# Mutating a nanobody against a BolA/IbaG family protein

The target is a BolA/IbaG family iron-sulfur metabolism protein from Gammaproteobacteria.

Target sequence: MQDTIAKRLREAIAVEHLEVNMDGDRCALLVVSDAFEGLNAVKRQQLVYQHIGEFISSGEIHAVSINALTGAQWRAK

Starting nanobody, numbered sequentially along the chain: QVQLVESGGGLVQAGDSLRLACAASGITDSIQTMGWFRQAPGKEREYIARIIWSTGTAYYADSVKGRYTISRDNAKNTAYLQMNSLKPEDTANYYCAASDFIFYDPKIDDLAYWGQGTQVTVSS

Modelled complex:
Amino acid sequence: MQDTIAKRLREAIAVEHLEVNMDGDRCALLVVSDAFEGLNAVKRQQLVYQHIGEFISSGEIHAVSINALTGAQWRAK
Amino acid sequence: QVQLVESGGGLVQAGDSLRLACAASGITDSIQTMGWFRQAPGKEREYIARIIWSTGTAYYADSVKGRYTISRDNAKNTAYLQMNSLKPEDTANYYCAASDFIFYDPKIDDLAYWGQGTQVTVSS
Repeated sequence: MQDTIAKRLREAIAVEHLEVNMDGDRCALLVVSDAFEGLNAVKRQQLVYQHIGEFISSGEIHAVSINALTGAQWRAK
Repeated sequence: QVQLVESGGGLVQAGDSLRLACAASGITDSIQTMGWFRQAPGKEREYIARIIWSTGTAYYADSVKGRYTISRDNAKNTAYLQMNSLKPEDTANYYCAASDFIFYDPKIDDLAYWGQGTQVTVSS
């Protein structure tokens, strides 16, 4: 499941850094991309969710958390 | 940390409508789900509705489907629950809840943040 999600996201978003972490039936995503420049937190989350939402709606994953950062935000961290 | 404060509860008659609000404050950028649960006297807390914060997509328990509408205002960090055609069995303490996760089917243990509750009483 982790590899499937990662492949989906890399195909859809130009990622600088990507972490897909499973903790039981919960998935935590860290997506770093300059595609998020100019977007507020809600819009950045929406951009990521549109590509993986089917895994939640199908029940393949119970829960997902989305942390979507620009490259600048990531490097400042 | 996130704080949730419910408002809008009260005493109404069967058939009436009521609108609840849940205002979130603190570090709210991480919230991805807000929802409502209720607890009637002597019963366990029951899931009734949730909204995906980023998309506005709403989901409802069968017990309230067609009568309740959940919505949100991102600018105010507030979720609303519009309750129509209220029945005496809707009498309960209504709790707002939130999470940093989007869930397929949320359970009480899935929610990280809870409000103190607001009482809704529906008389016949």

All structures and binding effects described here are computed predictions, not measurements.

## Serine 54 to tryptophan

What happens when serine 54, in the binder's CDR2 loop, becomes tryptophan?

Result: The mutation is predicted to impair binding. Ser54 rests against Gln45 and Gln46 on a target helix, whereas the tryptophan design cannot be placed reliably on the target. A large indole ring may not fit where a small polar side chain sits so close to the helix.

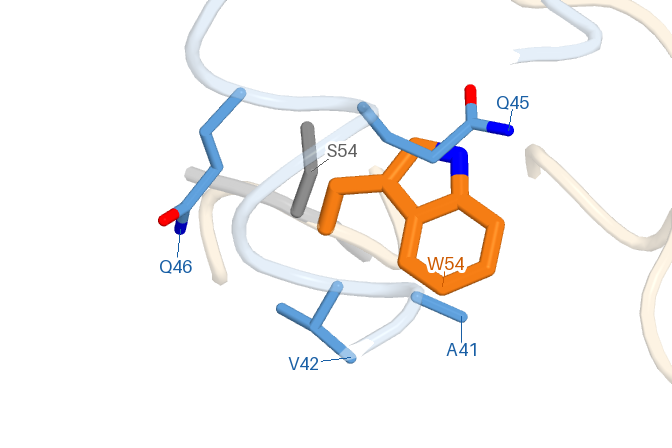
Serine 54 to tryptophan near target Val42, Gln45 and Gln46, with the old side chain gray, the new one orange and target residues blue. In every panel, a dashed line is a polar contact in that particular model; only those that persist from model to model count as bonds in the text.

## Phenylalanine 103 to isoleucine

How does the binder fare with phenylalanine 103, in CDR3, changed to isoleucine?

Result: Predicted affinity decreases. Phe103 lies against target His62 and Ala63, where a loop runs into a strand. With isoleucine the binding geometry is uncertain, perhaps because a branched side chain cannot reproduce the flat face of the ring.

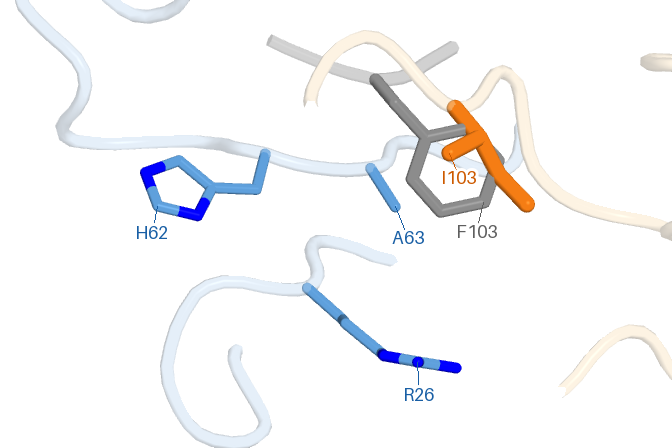
Phenylalanine 103 to isoleucine, with target Arg26, His62 and Ala63.

## Isoleucine 102 to leucine

Does it matter if the binder's neighboring isoleucine 102 becomes leucine?

Result: This design is a poorer predicted binder. Ile102 contacts target Tyr49 and Val64, and its backbone hydrogen-bonds to that of Val64. Leucine has the same atoms but branches farther from the backbone, and it yields no dependable model of the complex. The position seems to need a particular shape as well as hydrophobicity.

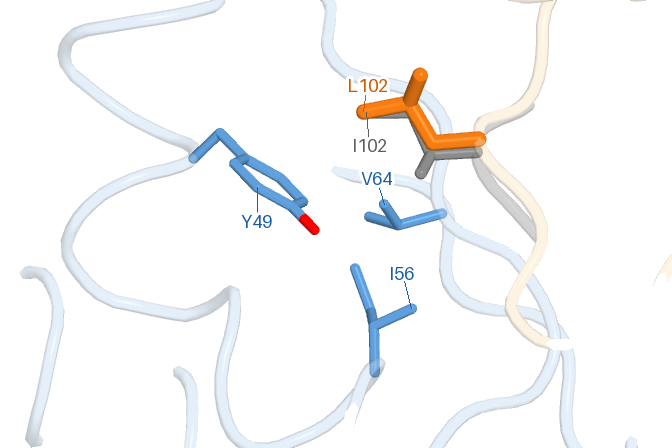
Isoleucine 102 to leucine, with target Tyr49, Ile56 and Val64.

## Mutations at 52, 54, 101 and 105

What follows from changing the binder's isoleucine 52 to valine, serine 54 to arginine, phenylalanine 101 to leucine and aspartate 105 to histidine?

Result: The predicted effect is negative. In the starting design, Ile52 meets target Tyr49, Ser54 meets Gln45 and Gln46, and Asp105 only grazes His62. Phe101 covers target Arg26 and the strand from Ala63 to Ser65. Shrinking two hydrophobic side chains could loosen the packing, and arginine could crowd the helix, but the new arrangement is unresolved and no single mutation can be blamed.

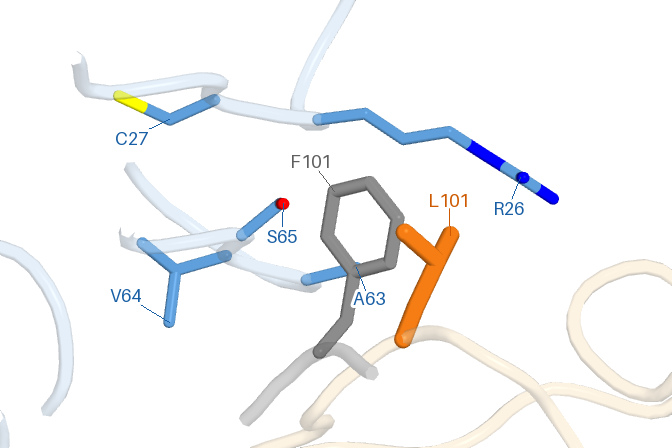
Phenylalanine 101 to leucine, with target Arg26, Cys27 and Ala63 to Ser65.

## Phenylalanine 103 to serine

What if the binder's phenylalanine 103 becomes serine?

Result: Predicted affinity is lower than for the starting design. Serine removes the ring that lies on target His62 and Ala63, and no convincing complex emerges. Its small hydroxyl side chain probably leaves much of that surface uncovered.

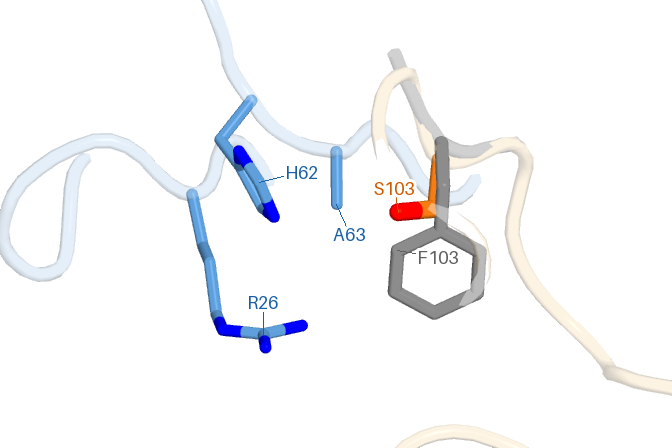
Phenylalanine 103 to serine, with target Arg26, His62 and Ala63.

## Phenylalanine 101 to isoleucine

What does changing the binder's phenylalanine 101 to isoleucine do?

Result: It is predicted to impair binding. Phe101 reaches from target Arg26 across to Ala63, Val64 and Ser65, while the isoleucine design has no well-defined position on the target. Spanning these strands likely takes a broader side chain than isoleucine offers.

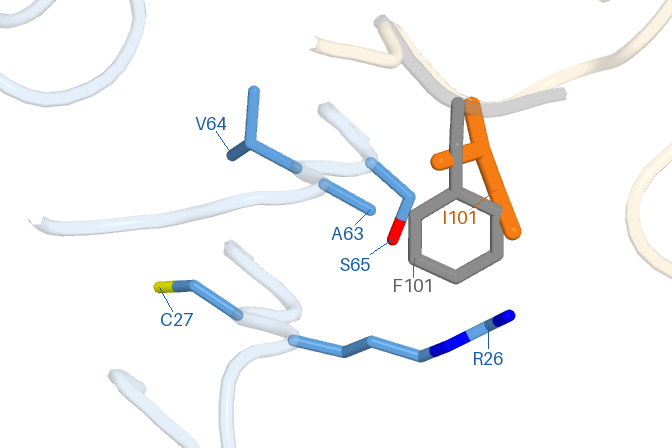
Phenylalanine 101 to isoleucine, with target Arg26, Cys27 and Ala63 to Ser65.

## Isoleucine 102 to phenylalanine

How does the interface respond when the binder's isoleucine 102 becomes phenylalanine?

Result: Predicted affinity decreases, and the docking becomes uncertain. A rigid ring may fit poorly against target Tyr49 and Val64, and could strain the backbone pairing with Val64. Together with the leucine design, this suggests a site closely matched to isoleucine.

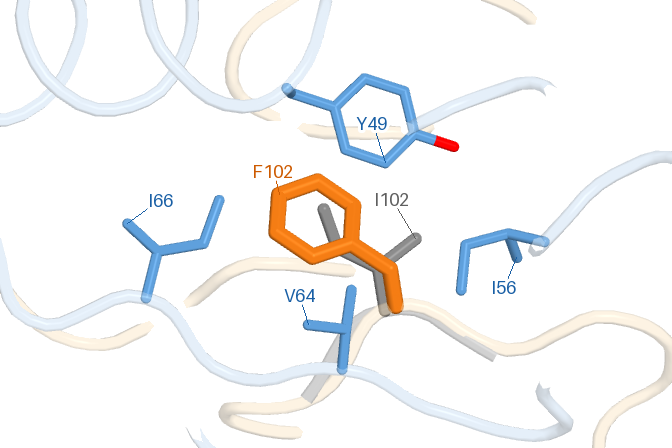
Isoleucine 102 to phenylalanine, with target Tyr49, Ile56, Val64 and Ile66.

## Phenylalanine 103 to asparagine

What is the effect of changing the binder's phenylalanine 103 to asparagine?

Result: The predicted effect is negative. Asparagine has a planar amide, but it is much smaller and more polar than the ring that contacts target His62 and Ala63. The complex is too uncertain to show new contacts, though lost packing is a plausible cause.

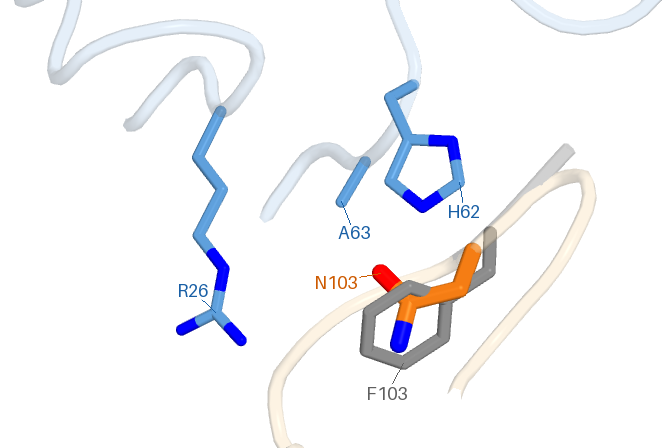
Phenylalanine 103 to asparagine, with target Arg26, His62 and Ala63.

## Mutations at 32, 102, 103 and 110

How does a design fare with glutamine 32 to arginine, isoleucine 102 to phenylalanine, phenylalanine 103 to tryptophan and aspartate 110 to glycine?

Result: It is a poorer predicted binder, with no reliable placement. The binder's Gln32, in CDR1, originally contacts target Gln45, Ser65 and Ile66 and hydrogen-bonds to the Ile66 backbone. Its Asp110 forms a salt bridge with target Arg26 and a hydrogen bond with His62, neither possible for a glycine side chain. Since Phe102 is unfavorable even alone, we learn little about the other mutations individually.

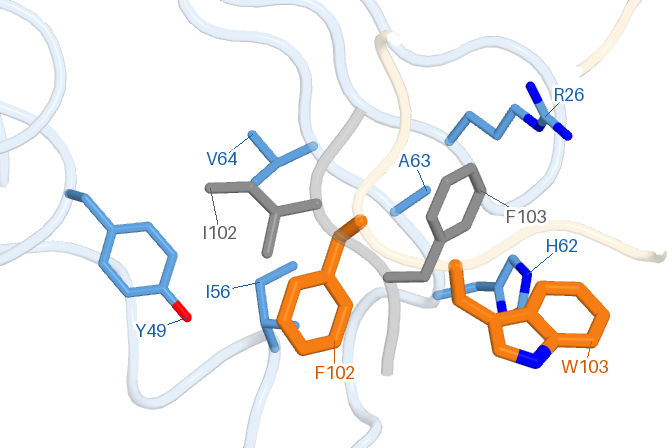
Phenylalanine 103 to tryptophan and isoleucine 102 to phenylalanine, laid onto the earlier design's pose, with target Arg26, Tyr49, His62, Ala63 and Val64.

## Mutations at 52, 54, 103 and 104

What about isoleucine 52 to aspartate, serine 54 to alanine, phenylalanine 103 to isoleucine and tyrosine 104 to asparagine in one binder?

Result: Predicted affinity is lower, so the starting nanobody remains the best design so far. The mutations put a charge where the binder meets target Tyr49, remove a hydroxyl beside Gln45 and Gln46, and take away both rings near His62. No trustworthy complex is obtained. Ile103 is already unfavorable alone and could account for the outcome.

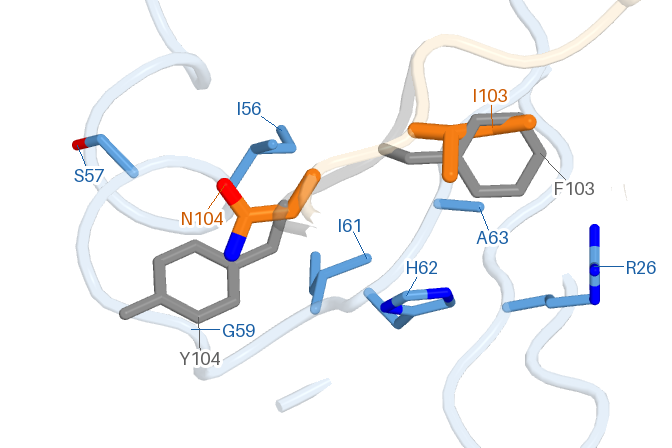
Tyrosine 104 to asparagine and phenylalanine 103 to isoleucine, with target Ile56, Ser57, Gly59, His62 and Ala63.

## Tyrosine 104 to asparagine

What does the binder's tyrosine 104 to asparagine do by itself?

Result: It is predicted to improve binding and is carried forward. Tyr104 lies against target Ile56, Ser57, Gly59 and His62. Asn104 keeps the contact with Ile56 and the backbone pairing with His62, and adds hydrogen bonds to the backbone of Ile56 and Ser57. Where a helix gives way to a loop, backbone groups are often exposed, which may suit a compact amide better than a ring. The preceding design shows how a useful mutation can be hidden by its companions.

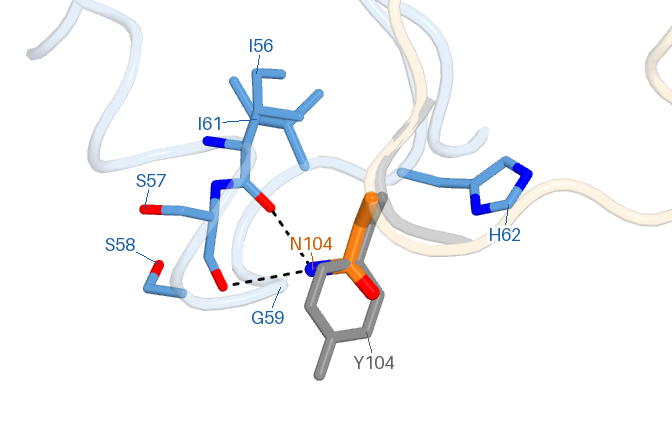
Tyrosine 104 to asparagine, with target Ile56 to Gly59, Ile61 and His62.

## Aspartate 109 to asparagine

With Asn104 in place, what happens when the binder's aspartate 109 becomes asparagine?

Result: Predicted affinity is essentially unchanged, and the mutation is not kept. Asp109 only brushes target Arg26, and Asn109 makes no persistent contact. The negative charge appears to contribute little here.

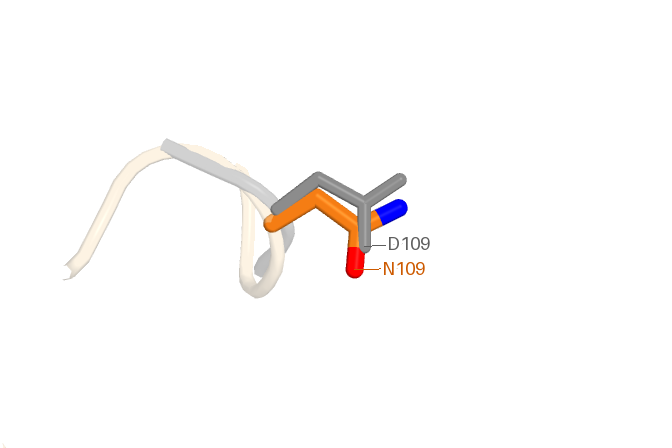
Aspartate 109 to asparagine, with no target residue close enough to be drawn.

## Phenylalanine 103 to leucine

How does the best design so far respond to phenylalanine 103 to leucine?

Result: Predicted affinity decreases sharply. The ring's contacts with target His62 and Ala63 give way to a poorly defined complex. Leucine joins isoleucine, serine and asparagine as an unfavorable replacement, suggesting that ring shape matters beyond hydrophobicity. The modest original contacts do not fully explain so large a loss.

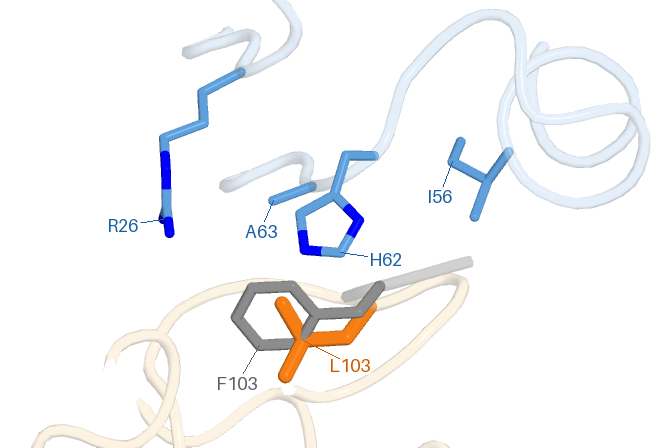
Phenylalanine 103 to leucine, with target Arg26, Ile56, His62 and Ala63.

## Aspartate 100 to asparagine

What follows when aspartate 100, in the binder's CDR3, becomes asparagine?

Result: The predicted effect is neutral, so Asp100 stays. Both residues hydrogen-bond to target Ser65 through their own backbone. That bond does not require a charged side chain, which probably explains the tolerance.

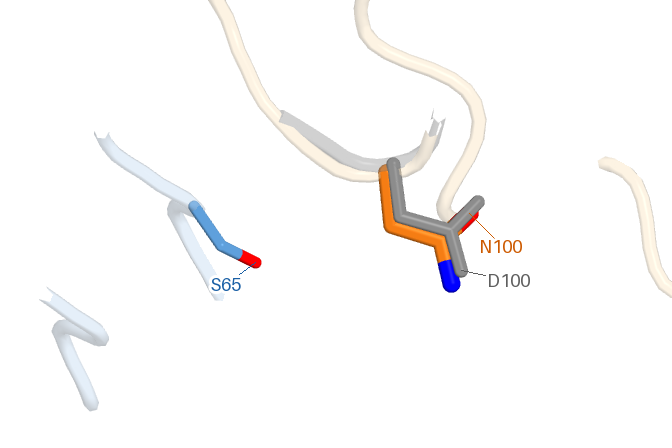
Aspartate 100 to asparagine, with target Ser65.

## Mutations at 53, 54, 101 and 102

What happens with the binder's tryptophan 53 to phenylalanine, serine 54 to glutamine, phenylalanine 101 to glutamate and isoleucine 102 to glutamate?

Result: This design is a far poorer predicted binder, and its position on the target is unresolved. Beforehand, Trp53 skims target Val42, and Ser54 contacts Val42, Gln45 and Gln46. Phe101 covers target Ala63 to Ser65, while Ile102 meets Tyr49 and pairs with the Val64 backbone. Burying adjacent negative charges in place of those hydrophobic side chains is probably costly, although the mutations are not tested separately.

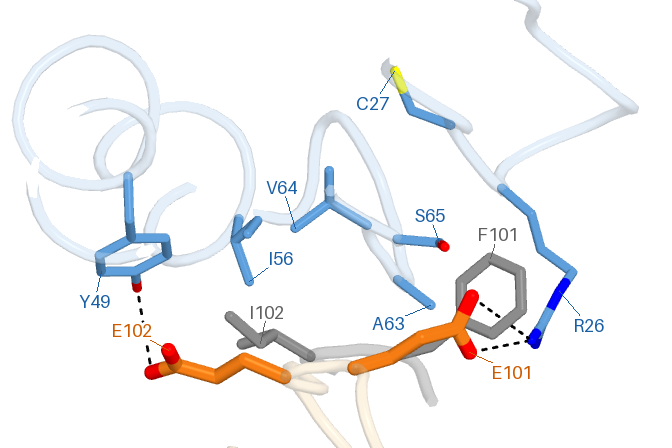
Phenylalanine 101 to glutamate and isoleucine 102 to glutamate, with target Arg26, Tyr49 and Ala63 to Ser65.

## Phenylalanine 101 to tryptophan

What does changing the binder's phenylalanine 101 to tryptophan do?

Result: Predicted affinity increases, making this the best design so far. In the Asn104 design, Phe101 contacts target Ala63, Val64 and Ser65. Trp101 keeps these and extends over Arg26, Cys27 and Ala28 on another strand. The wider ring probably covers the sheet more fully, consistent with the poorer showing of isoleucine. Meanwhile the binder's Asp110 stops packing against target His62 but retains its hydrogen bond.

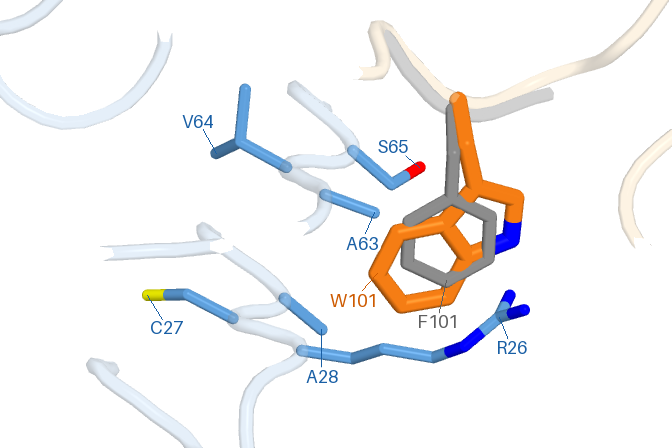
Phenylalanine 101 to tryptophan, with target Arg26 to Ala28 and Ala63 to Ser65.

## Mutations at 106, 109, 110 and 111

With Trp101 and Asn104 retained, what comes of proline 106 to alanine, aspartate 109 to asparagine, aspartate 110 to tryptophan and leucine 111 to serine in CDR3?

Result: Predicted affinity is much higher, and all four mutations are kept. The binder's Asn109 gains a hydrogen bond from its backbone to target Arg26. Position 110 gives up its salt bridge to Arg26 and hydrogen bond to His62, and Trp110 makes no lasting target contact. Positions 106 and 111 make none before or after.

Elsewhere, the backbone of the binder's Ile31 gains a hydrogen bond to target Gln45, while Phe103 loses contact with His62 and Asn104 loses its bond to Ser57. These exchanges do not readily explain the large gain. The loop may settle into a more favorable shape, but no one mutation can be credited, and Asn109 alone was neutral in an earlier design.

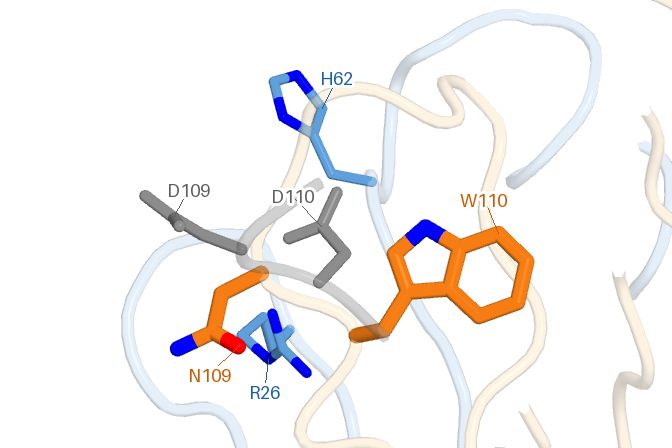
Aspartate 110 to tryptophan and aspartate 109 to asparagine, with target Arg26 and His62.

## The best design and what the target wants

The best design overall carries Trp101, Asn104, Ala106, Asn109, Trp110 and Ser111. It is a far better predicted binder than the starting nanobody, and its interface is modelled with confidence.

Final sequence: QVQLVESGGGLVQAGDSLRLACAASGITDSIQTMGWFRQAPGKEREYIARIIWSTGTAYYADSVKGRYTISRDNAKNTAYLQMNSLKPEDTANYYCAASDWIFNDAKINWSAYWGQGTQVTVSS

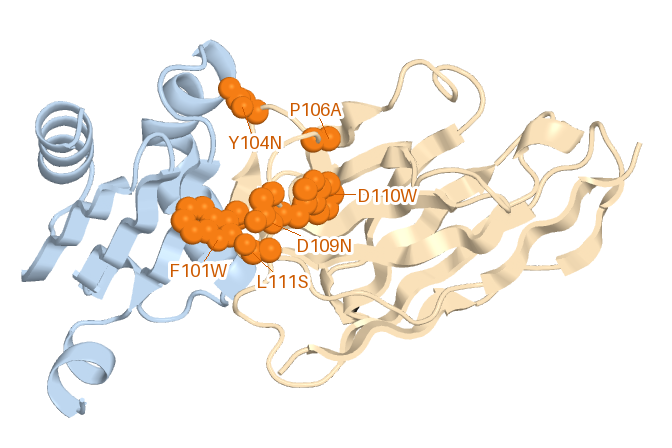
The whole final complex, with the target pale blue, the binder pale orange and side chains that differ from the start as orange spheres.

The predictions favor a CDR3 that runs along target His62 to Ser65, held by backbone hydrogen bonds from binder positions 100, 102 and 104. Position 101 does best with a broad tryptophan ring spanning the target's strands. Position 102 favors isoleucine against target Tyr49 and Val64, position 103 phenylalanine over Ala63, and position 104 a compact asparagine beside Ile56 and His62. Position 100 accepts aspartate or asparagine, and the salt bridge from position 110 is dispensable, at least alongside the accompanying loop mutations.

The rest of the modelled interface lies largely along the target's helix. The binder's Asp29, Ile31 and Gln32 meet target Gln45, with Gln32 also bonding to the Ile66 backbone. Binder Ile52 and Thr55 rest on target Tyr49, Ser54 on Gln45 and Gln46, and framework Asn74 on Val42. Most of these preferences are not tested individually, though small serine is favored over tryptophan at 54.

The predictions argue against that added bulk at 54, isoleucine at 101, leucine or phenylalanine at 102, nonaromatic replacements at 103 and, less certainly, negative charges at 101 and 102.